The target was a transcriptional regulator, or possibly one domain of it. Its site was a mostly helical surface that mixed arginines with nonpolar side chains.

Target sequence: MASTPSVSELRRTKFARRLPAELSELAGPAHGTVSLPLHMAWSGLTQFDLERPRLRMSFYRIVLAEGMRDDLVQYLNHDLLISMWPVLRTLISRDIRDTWESAFTELTAHATAVA

Starting antibody Fv: VH: QVQLVQSGAEVKKPGSSVKVSCKASGYTLTFNNIHWVRQAPGQGLEWIGYILPDVGETEYNQKFKDKATITADESTNTAYMELSSLRSEDTAVYYCARNEFGFAYWGQGTLVTVSS VL: DIQMTQSPSTLSASVGDRVTITCSASSSVSAVHWYQQKPGKAPKLLIYTTNNLASGVPARFSGSGSGTEFTLTISSLQPDDFATYYCHQFQKVPFTFGQGTKVEVK

This is the structural model for those sequences.
Amino acid sequence: MASTPSVSELRRTKFARRLPAELSELAGPAHGTVSLPLHMAWSGLTQFDLERPRLRMSFYRIVLAEGMRDDLVQYLNHDLLISMWPVLRTLISRDIRDTWESAFTELTAHATAVA
Amino acid sequence: QVQLVQSGAEVKKPGSSVKVSCKASGYTLTFNNIHWVRQAPGQGLEWIGYILPDVGETEYNQKFKDKATITADESTNTAYMELSSLRSEDTAVYYCARNEFGFAYWGQGTLVTVSS
Amino acid sequence: DIQMTQSPSTLSASVGDRVTITCSASSSVSAVHWYQQKPGKAPKLLIYTTNNLASGVPARFSGSGSGTEFTLTISSLQPDDFATYYCHQFQKVPFTFGQGTKVEVK
């Protein structure tokens, strides 16, 4: 039986296991400067000013790629994630994007993108 | 200031291949998220594909899947696009662009002319 | 594939005119980007995510829309604005552009 999962399927399973049950669990800060813990600070940057759109976007890309469930809940803000998603989704790998979009209809609700 | 510099114009015969380079320089956090776009003479913009060098992920417009191969070299901050089995309809200007909040940074373009 | 259709294809206008270009998607998209291109030059980002001005873009440019219908507006056309304009969807691969709208001197 050809049931061996592809690399993409393995990555999607990994990311799916990290997801919160609901986006409302994301309780991260919306303002100020945040510090990445060392286990996620691969680039060398540990401080991110959330008021600066480029730094905020970089912070979210890192947390989505490297964060465990508790990291996601602690560092990502529910409203910011939704508002940033139209651009953020083009900056992350497709396995991350597809996993989150499959799990959360709020991220695929095109009718609300005007705001 | 991010700057994308592409290799020079190429004149190629049908059936041959060409490799276009796109070197990034300037202040940037990481070399990532490079897209390729073509523009045939007198025509509009056509998206070819992208690469995320940090994870090695590529995506292609299905139209170009058997035509274009996108690669990158992180050590030199250079992305490449190779076009194979060239035909006259492949004559176009080929741009690289970096995605952030849209394609804010574009290379100057590389004209590839395919003629017998 | 999501088809992006711009209207009009060509627009004749005078300096000072209000110019409106529309972009229609074949299925719903979260947002679009808008680009300006002059002959022999690479495209230049004008508007990202439907309604945000890119760095250095004059305030006479604005964007709006949602779902399948998007608009680029130039409130008072200037000589520097005669160019071709493209909308761009980034919802689904392939990330297609509109066919372009050429704004030319009346």

Binder residues are marked HC (heavy chain) or LC (light chain) and numbered sequentially along each chain; unmarked residues are the target's. All structures and binding outcomes were computational estimates, and none was measured. Each mutant was built on the reference, the best design up to that point.

HC E57F replaced a CDR-H2 glutamate that lay against Ser93 and Arg94, forming a salt bridge with the arginine and a hydrogen bond to its backbone. The reference was predicted to remain by far the better binder. No reliable pose emerged, probably because phenylalanine could supply neither polar interaction.

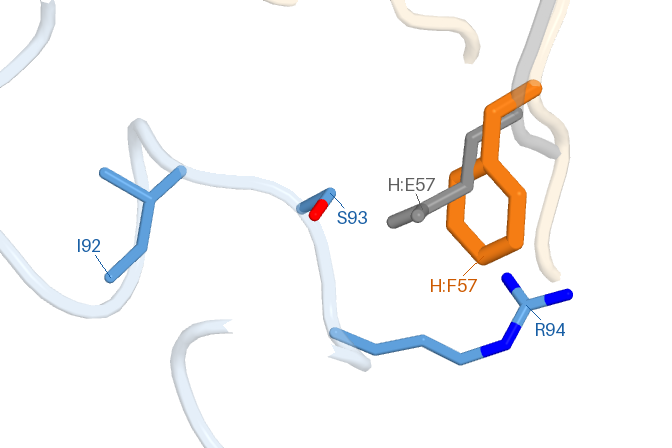
HC E57F overlaid on the reference pose near Ser93 and Arg94, with the old side chain gray, the new one orange and target residues blue. In every panel, a dashed line is a polar contact in that particular model; some don't hold up in repeat predictions, and the text doesn't count them.

LC S28G removed a CDR-L1 side chain that rested on His110. The binder bearing it was predicted to stick better, and became the reference. LC Gly28 only grazed Ala111, while LC Thr49 gained contact with Val87. A more flexible loop may have let the light chain settle differently.

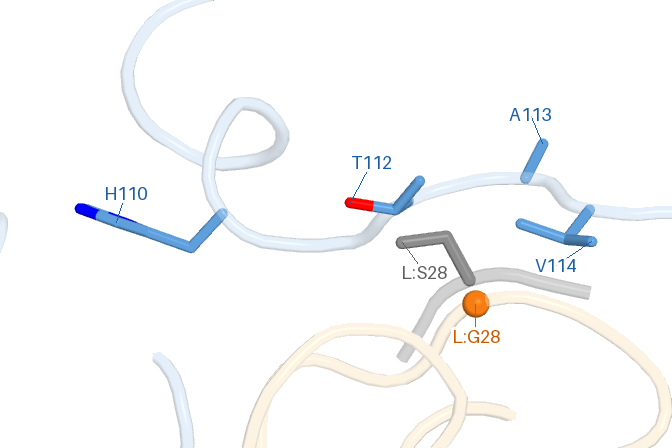
LC S28G beside His110, Thr112, Ala113 and Val114.

HC E57Q put an amide in place of the acid paired with Arg94. This mutant showed far poorer predicted binding and could not be placed with confidence. Glutamine kept nearly the same shape, which pointed to the missing charge as the cause.

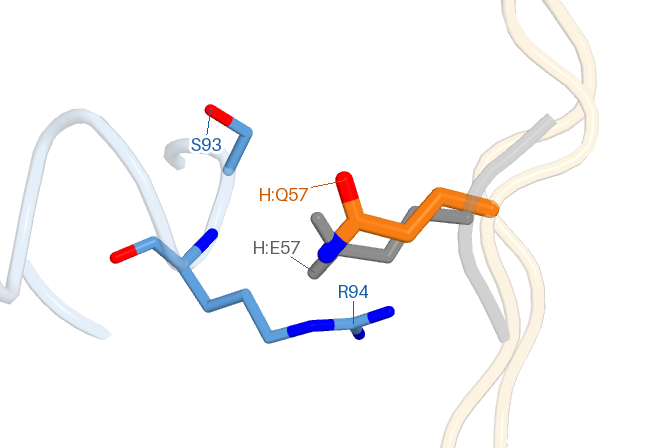
HC E57Q overlaid on the reference pose near Ser93 and Arg94.

HC F101L changed the CDR-H3 residue lying against Pro53, Arg54, Met57 and Val87. The mutant was expected to gain affinity, and took over as the reference. Leucine kept the first three contacts and left Val87, which LC Phe90 picked up while losing its backbone hydrogen bond to Arg89. HC Asn99 gained packing on Leu91, and HC Glu100 on Arg54. The smaller side chain may have let its neighbors sit closer.

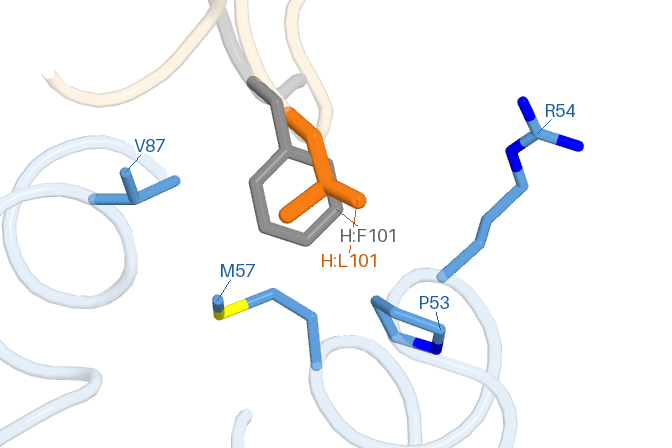
HC F101L among Pro53, Arg54, Met57 and Val87.

HC N99I replaced an asparagine that hydrogen-bonded to Thr90 and leaned on Leu91. With this swap, the reference was predicted to stay far ahead. Isoleucine only brushed Leu91, and surrounding contacts shifted, with HC Leu52 leaving Ser93 and HC Leu101 leaving Arg54. The lost hydrogen bond and an awkward branched shape were plausible causes.

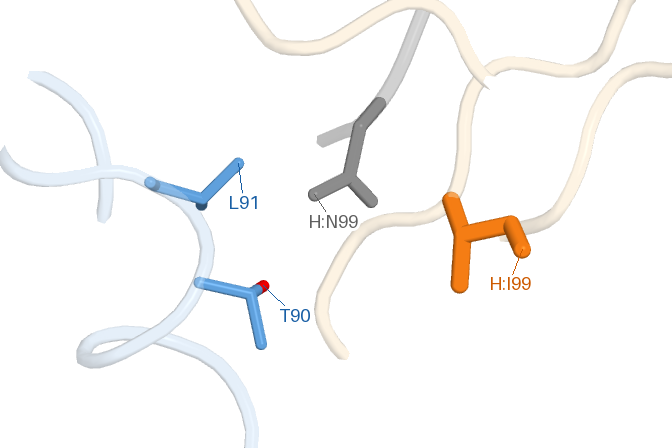
HC N99I next to Thr90 and Leu91.

HC L52Q made a residue resting on Ser93 polar. The binder carrying it was modelled to stick about as well as the reference, which was kept. Glutamine hydrogen-bonded to the backbone of Ile92, but HC Asn33 lost its bond to the backbone of Thr90, so gain and loss may have cancelled.

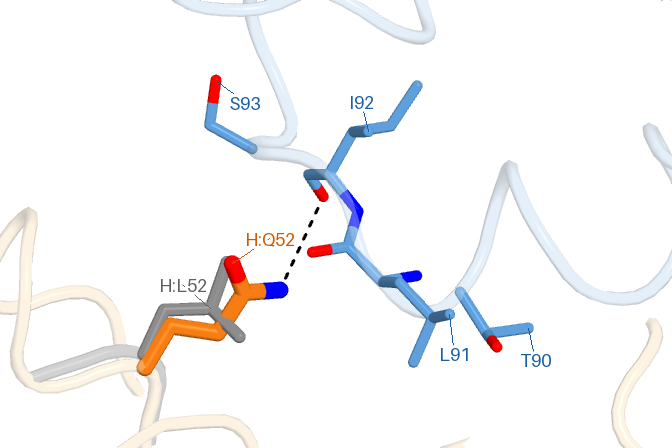
HC L52Q near Thr90, Leu91, Ile92 and Ser93.

LC Q91N shortened a CDR-L3 residue that touched Ala111 and bonded to Arg89 through its own backbone. Predicted binding was essentially unchanged, and the swap was not adopted. The backbone bond survived while the Ala111 contact went, suggesting that the side chain contributed little.

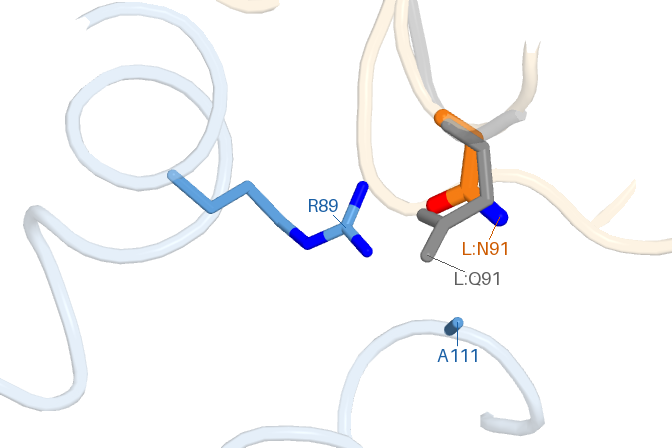
LC Q91N beside Arg89 and Ala111.

HC E57K reversed the charge of the glutamate facing Ser93 and Arg94. The mutant was expected to lose much of its affinity, and gave no dependable pose. Lysine presumably turned attraction to Arg94 into repulsion.

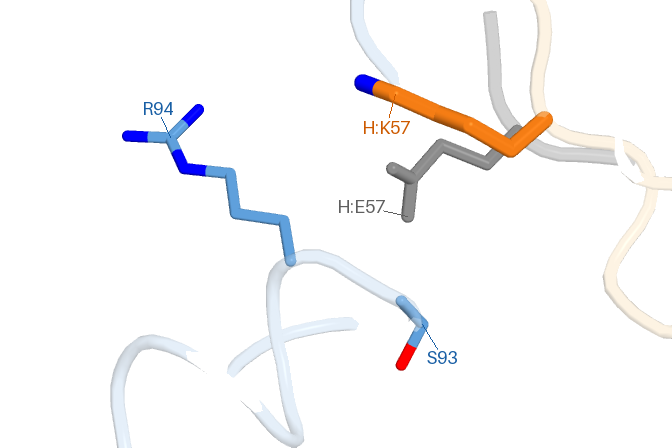
HC E57K overlaid on the reference pose near Ser93 and Arg94.

HC T58I altered a residue whose backbone hydrogen-bonded to Arg94. It was predicted roughly to match the reference, which stayed in place. Isoleucine made the same bond, as suited a contact that needed no particular side chain.

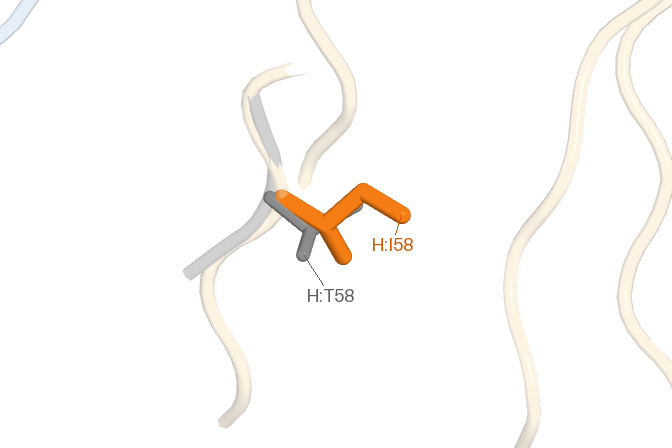
HC T58I, with no target residue close enough to be drawn.

HC E100D and LC S30A came together. The glutamate had packed against Arg54 and formed a salt bridge with it, and the serine had rested on Pro86. The binder bearing both was predicted to stick better, and became the reference. Aspartate retained both interactions with Arg54, while alanine kept Pro86 and added Ala111. A shorter acid may have held the bridge more firmly, or a methyl group may have suited those nonpolar neighbors, but neither swap was tested alone.

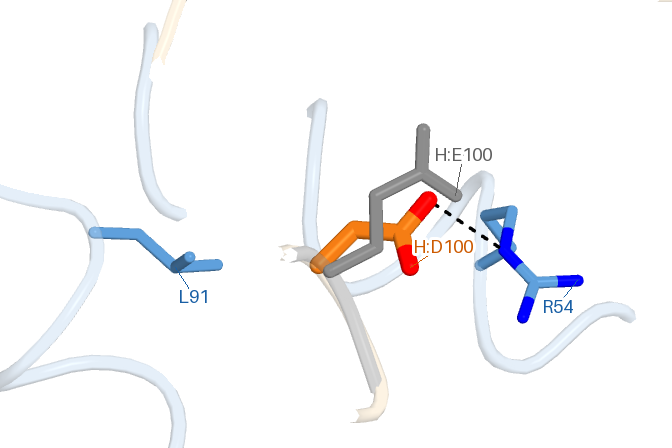
HC E100D near Arg54 and Leu91.

HC E57F was tried again on this reference, where the glutamate still engaged Ser93 and Arg94. It showed far poorer computed binding, again without a credible pose. The gains elsewhere apparently could not make up for losing the acid.

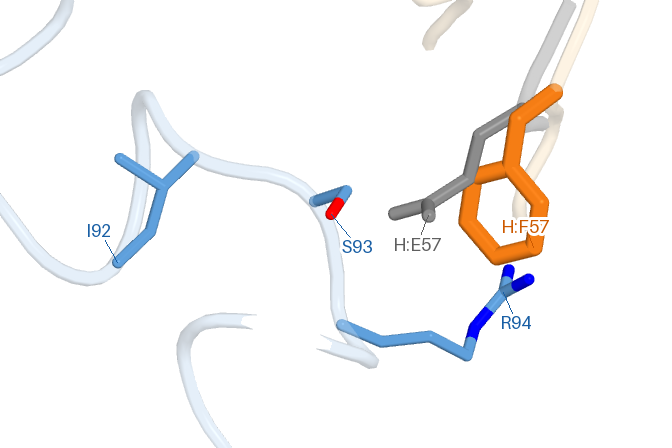
HC E57F overlaid on the reference pose near Ile92, Ser93 and Arg94.

HC E57Y offered a ring with a hydroxyl in place of the same salt-bridging glutamate. A large loss of affinity was predicted, and the pose was uncertain. As with glutamine, hydrogen-bonding ability seemed a poor substitute for negative charge.

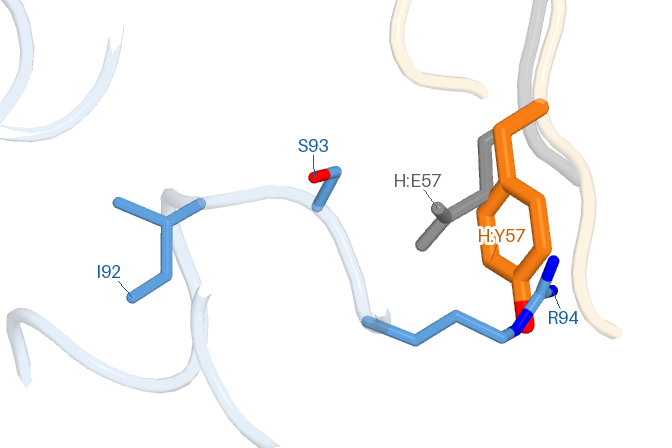
HC E57Y overlaid on the reference pose near Ile92, Ser93 and Arg94.

LC G28S restored serine where glycine now just brushed Val114. The mutant was predicted to bind about as well as the reference, so glycine stayed. Serine lay against Ala113 rather than its original partner, His110. Glycine's earlier advantage therefore seemed to depend on context, and the contacts did not explain it.

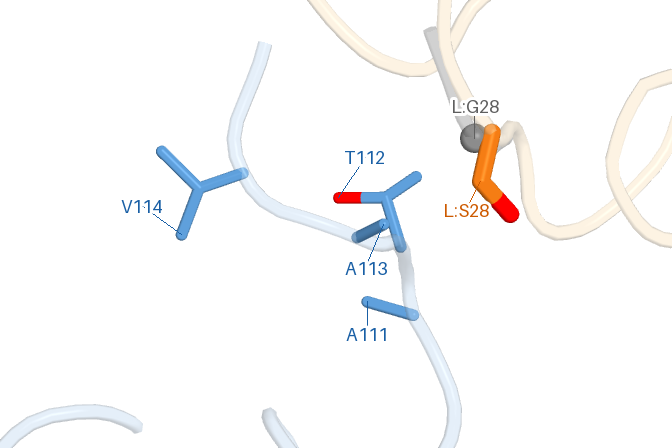
LC G28S beside Ala111, Thr112, Ala113 and Val114.

HC L101F brought back the ring where leucine met Pro53, Arg54 and Met57. This binder was predicted to stick worse than the reference. Phenylalanine regained Val87 and the light chain added contacts with His110 and Ala111, but HC Asn33 and HC Asn99 both lost their packing on Leu91. Together with the forward swap, this suggested that the ring held its neighbors away from Leu91.

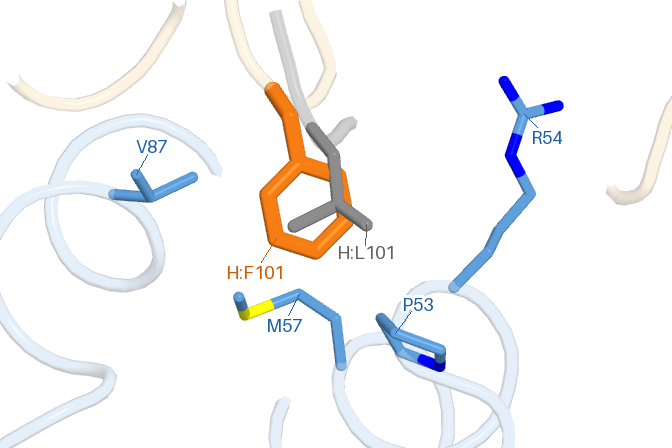
HC L101F among Pro53, Arg54, Met57 and Val87.

LC Q91F enlarged a residue whose only contact by then was its backbone bond to Arg89. Modelled binding was about the same, and the reference stood. The bond persisted, the ring lay against Arg89 and Ala111, and HC Tyr105 settled onto Arg54. The extra packing apparently counted for little.

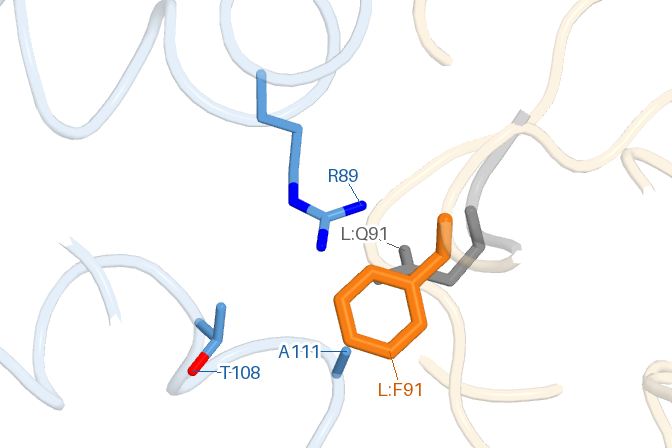
LC Q91F near Arg89, Thr108 and Ala111.

HC Y105W enlarged a CDR-H3 tyrosine that only skimmed Arg54. The mutant was expected to keep roughly the reference's affinity, and was not carried forward. Tryptophan packed on Arg54 and LC Gln91 reached Ala111, but HC Asp54 lost its salt bridge with Arg61, perhaps offsetting those gains.

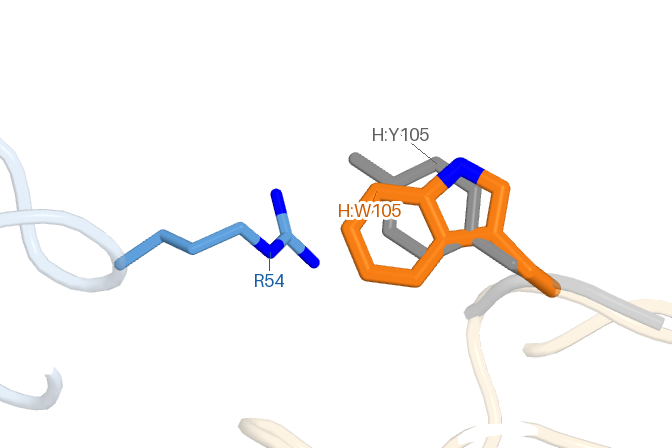
HC Y105W next to Arg54.

The best design overall carried HC E100D, HC F101L, LC S28G and LC S30A. It was predicted to bind far better than the starting Fv, with a confidently modelled interface.

Final sequence: VH: QVQLVQSGAEVKKPGSSVKVSCKASGYTLTFNNIHWVRQAPGQGLEWIGYILPDVGETEYNQKFKDKATITADESTNTAYMELSSLRSEDTAVYYCARNDLGFAYWGQGTLVTVSS VL: DIQMTQSPSTLSASVGDRVTITCSASSGVAAVHWYQQKPGKAPKLLIYTTNNLASGVPARFSGSGSGTEFTLTISSLQPDDFATYYCHQFQKVPFTFGQGTKVEVK

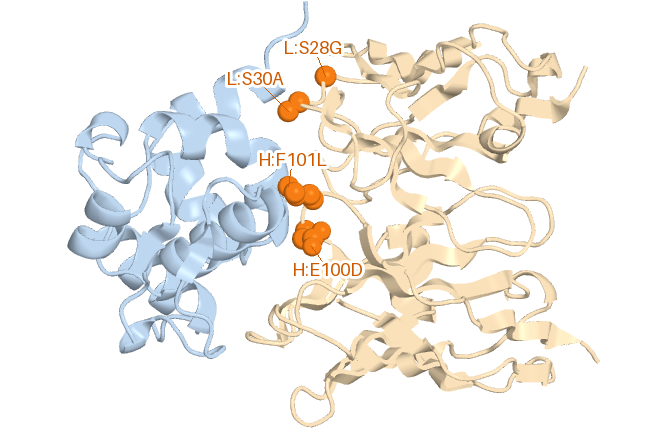
The final complex, with the target pale blue, the binder pale orange and the side chains that differ from the start as orange spheres.

The predictions favored a binder that met this target's arginines with acids. HC Glu57 against Arg94 was the clearest requirement, since amide, aromatic and basic replacements all fared far worse. HC Glu59 also paired with Arg94, and HC Asp54 with Arg61, though neither was varied. Arg54 was met by an acid at HC 100, with aspartate preferred only in a joint swap with LC Ala30, which sat against Pro86 and Ala111.

In CDR-H3, the models favored a small polar asparagine at HC 99 for Thr90 and Leu91, and leucine at HC 101 for Pro53, Arg54 and Met57. LC Phe90, also untested, covered Pro86, Val87 and Thr90. HC 58 and LC 91 bonded through their backbones and tolerated the side chains tried, as did HC 52 and HC 105, while glycine at LC 28 helped in only one setting. The changes the predictions argued against were removing the charge at HC 57, putting a branched hydrophobic residue at HC 99 and returning an aromatic ring to HC 101.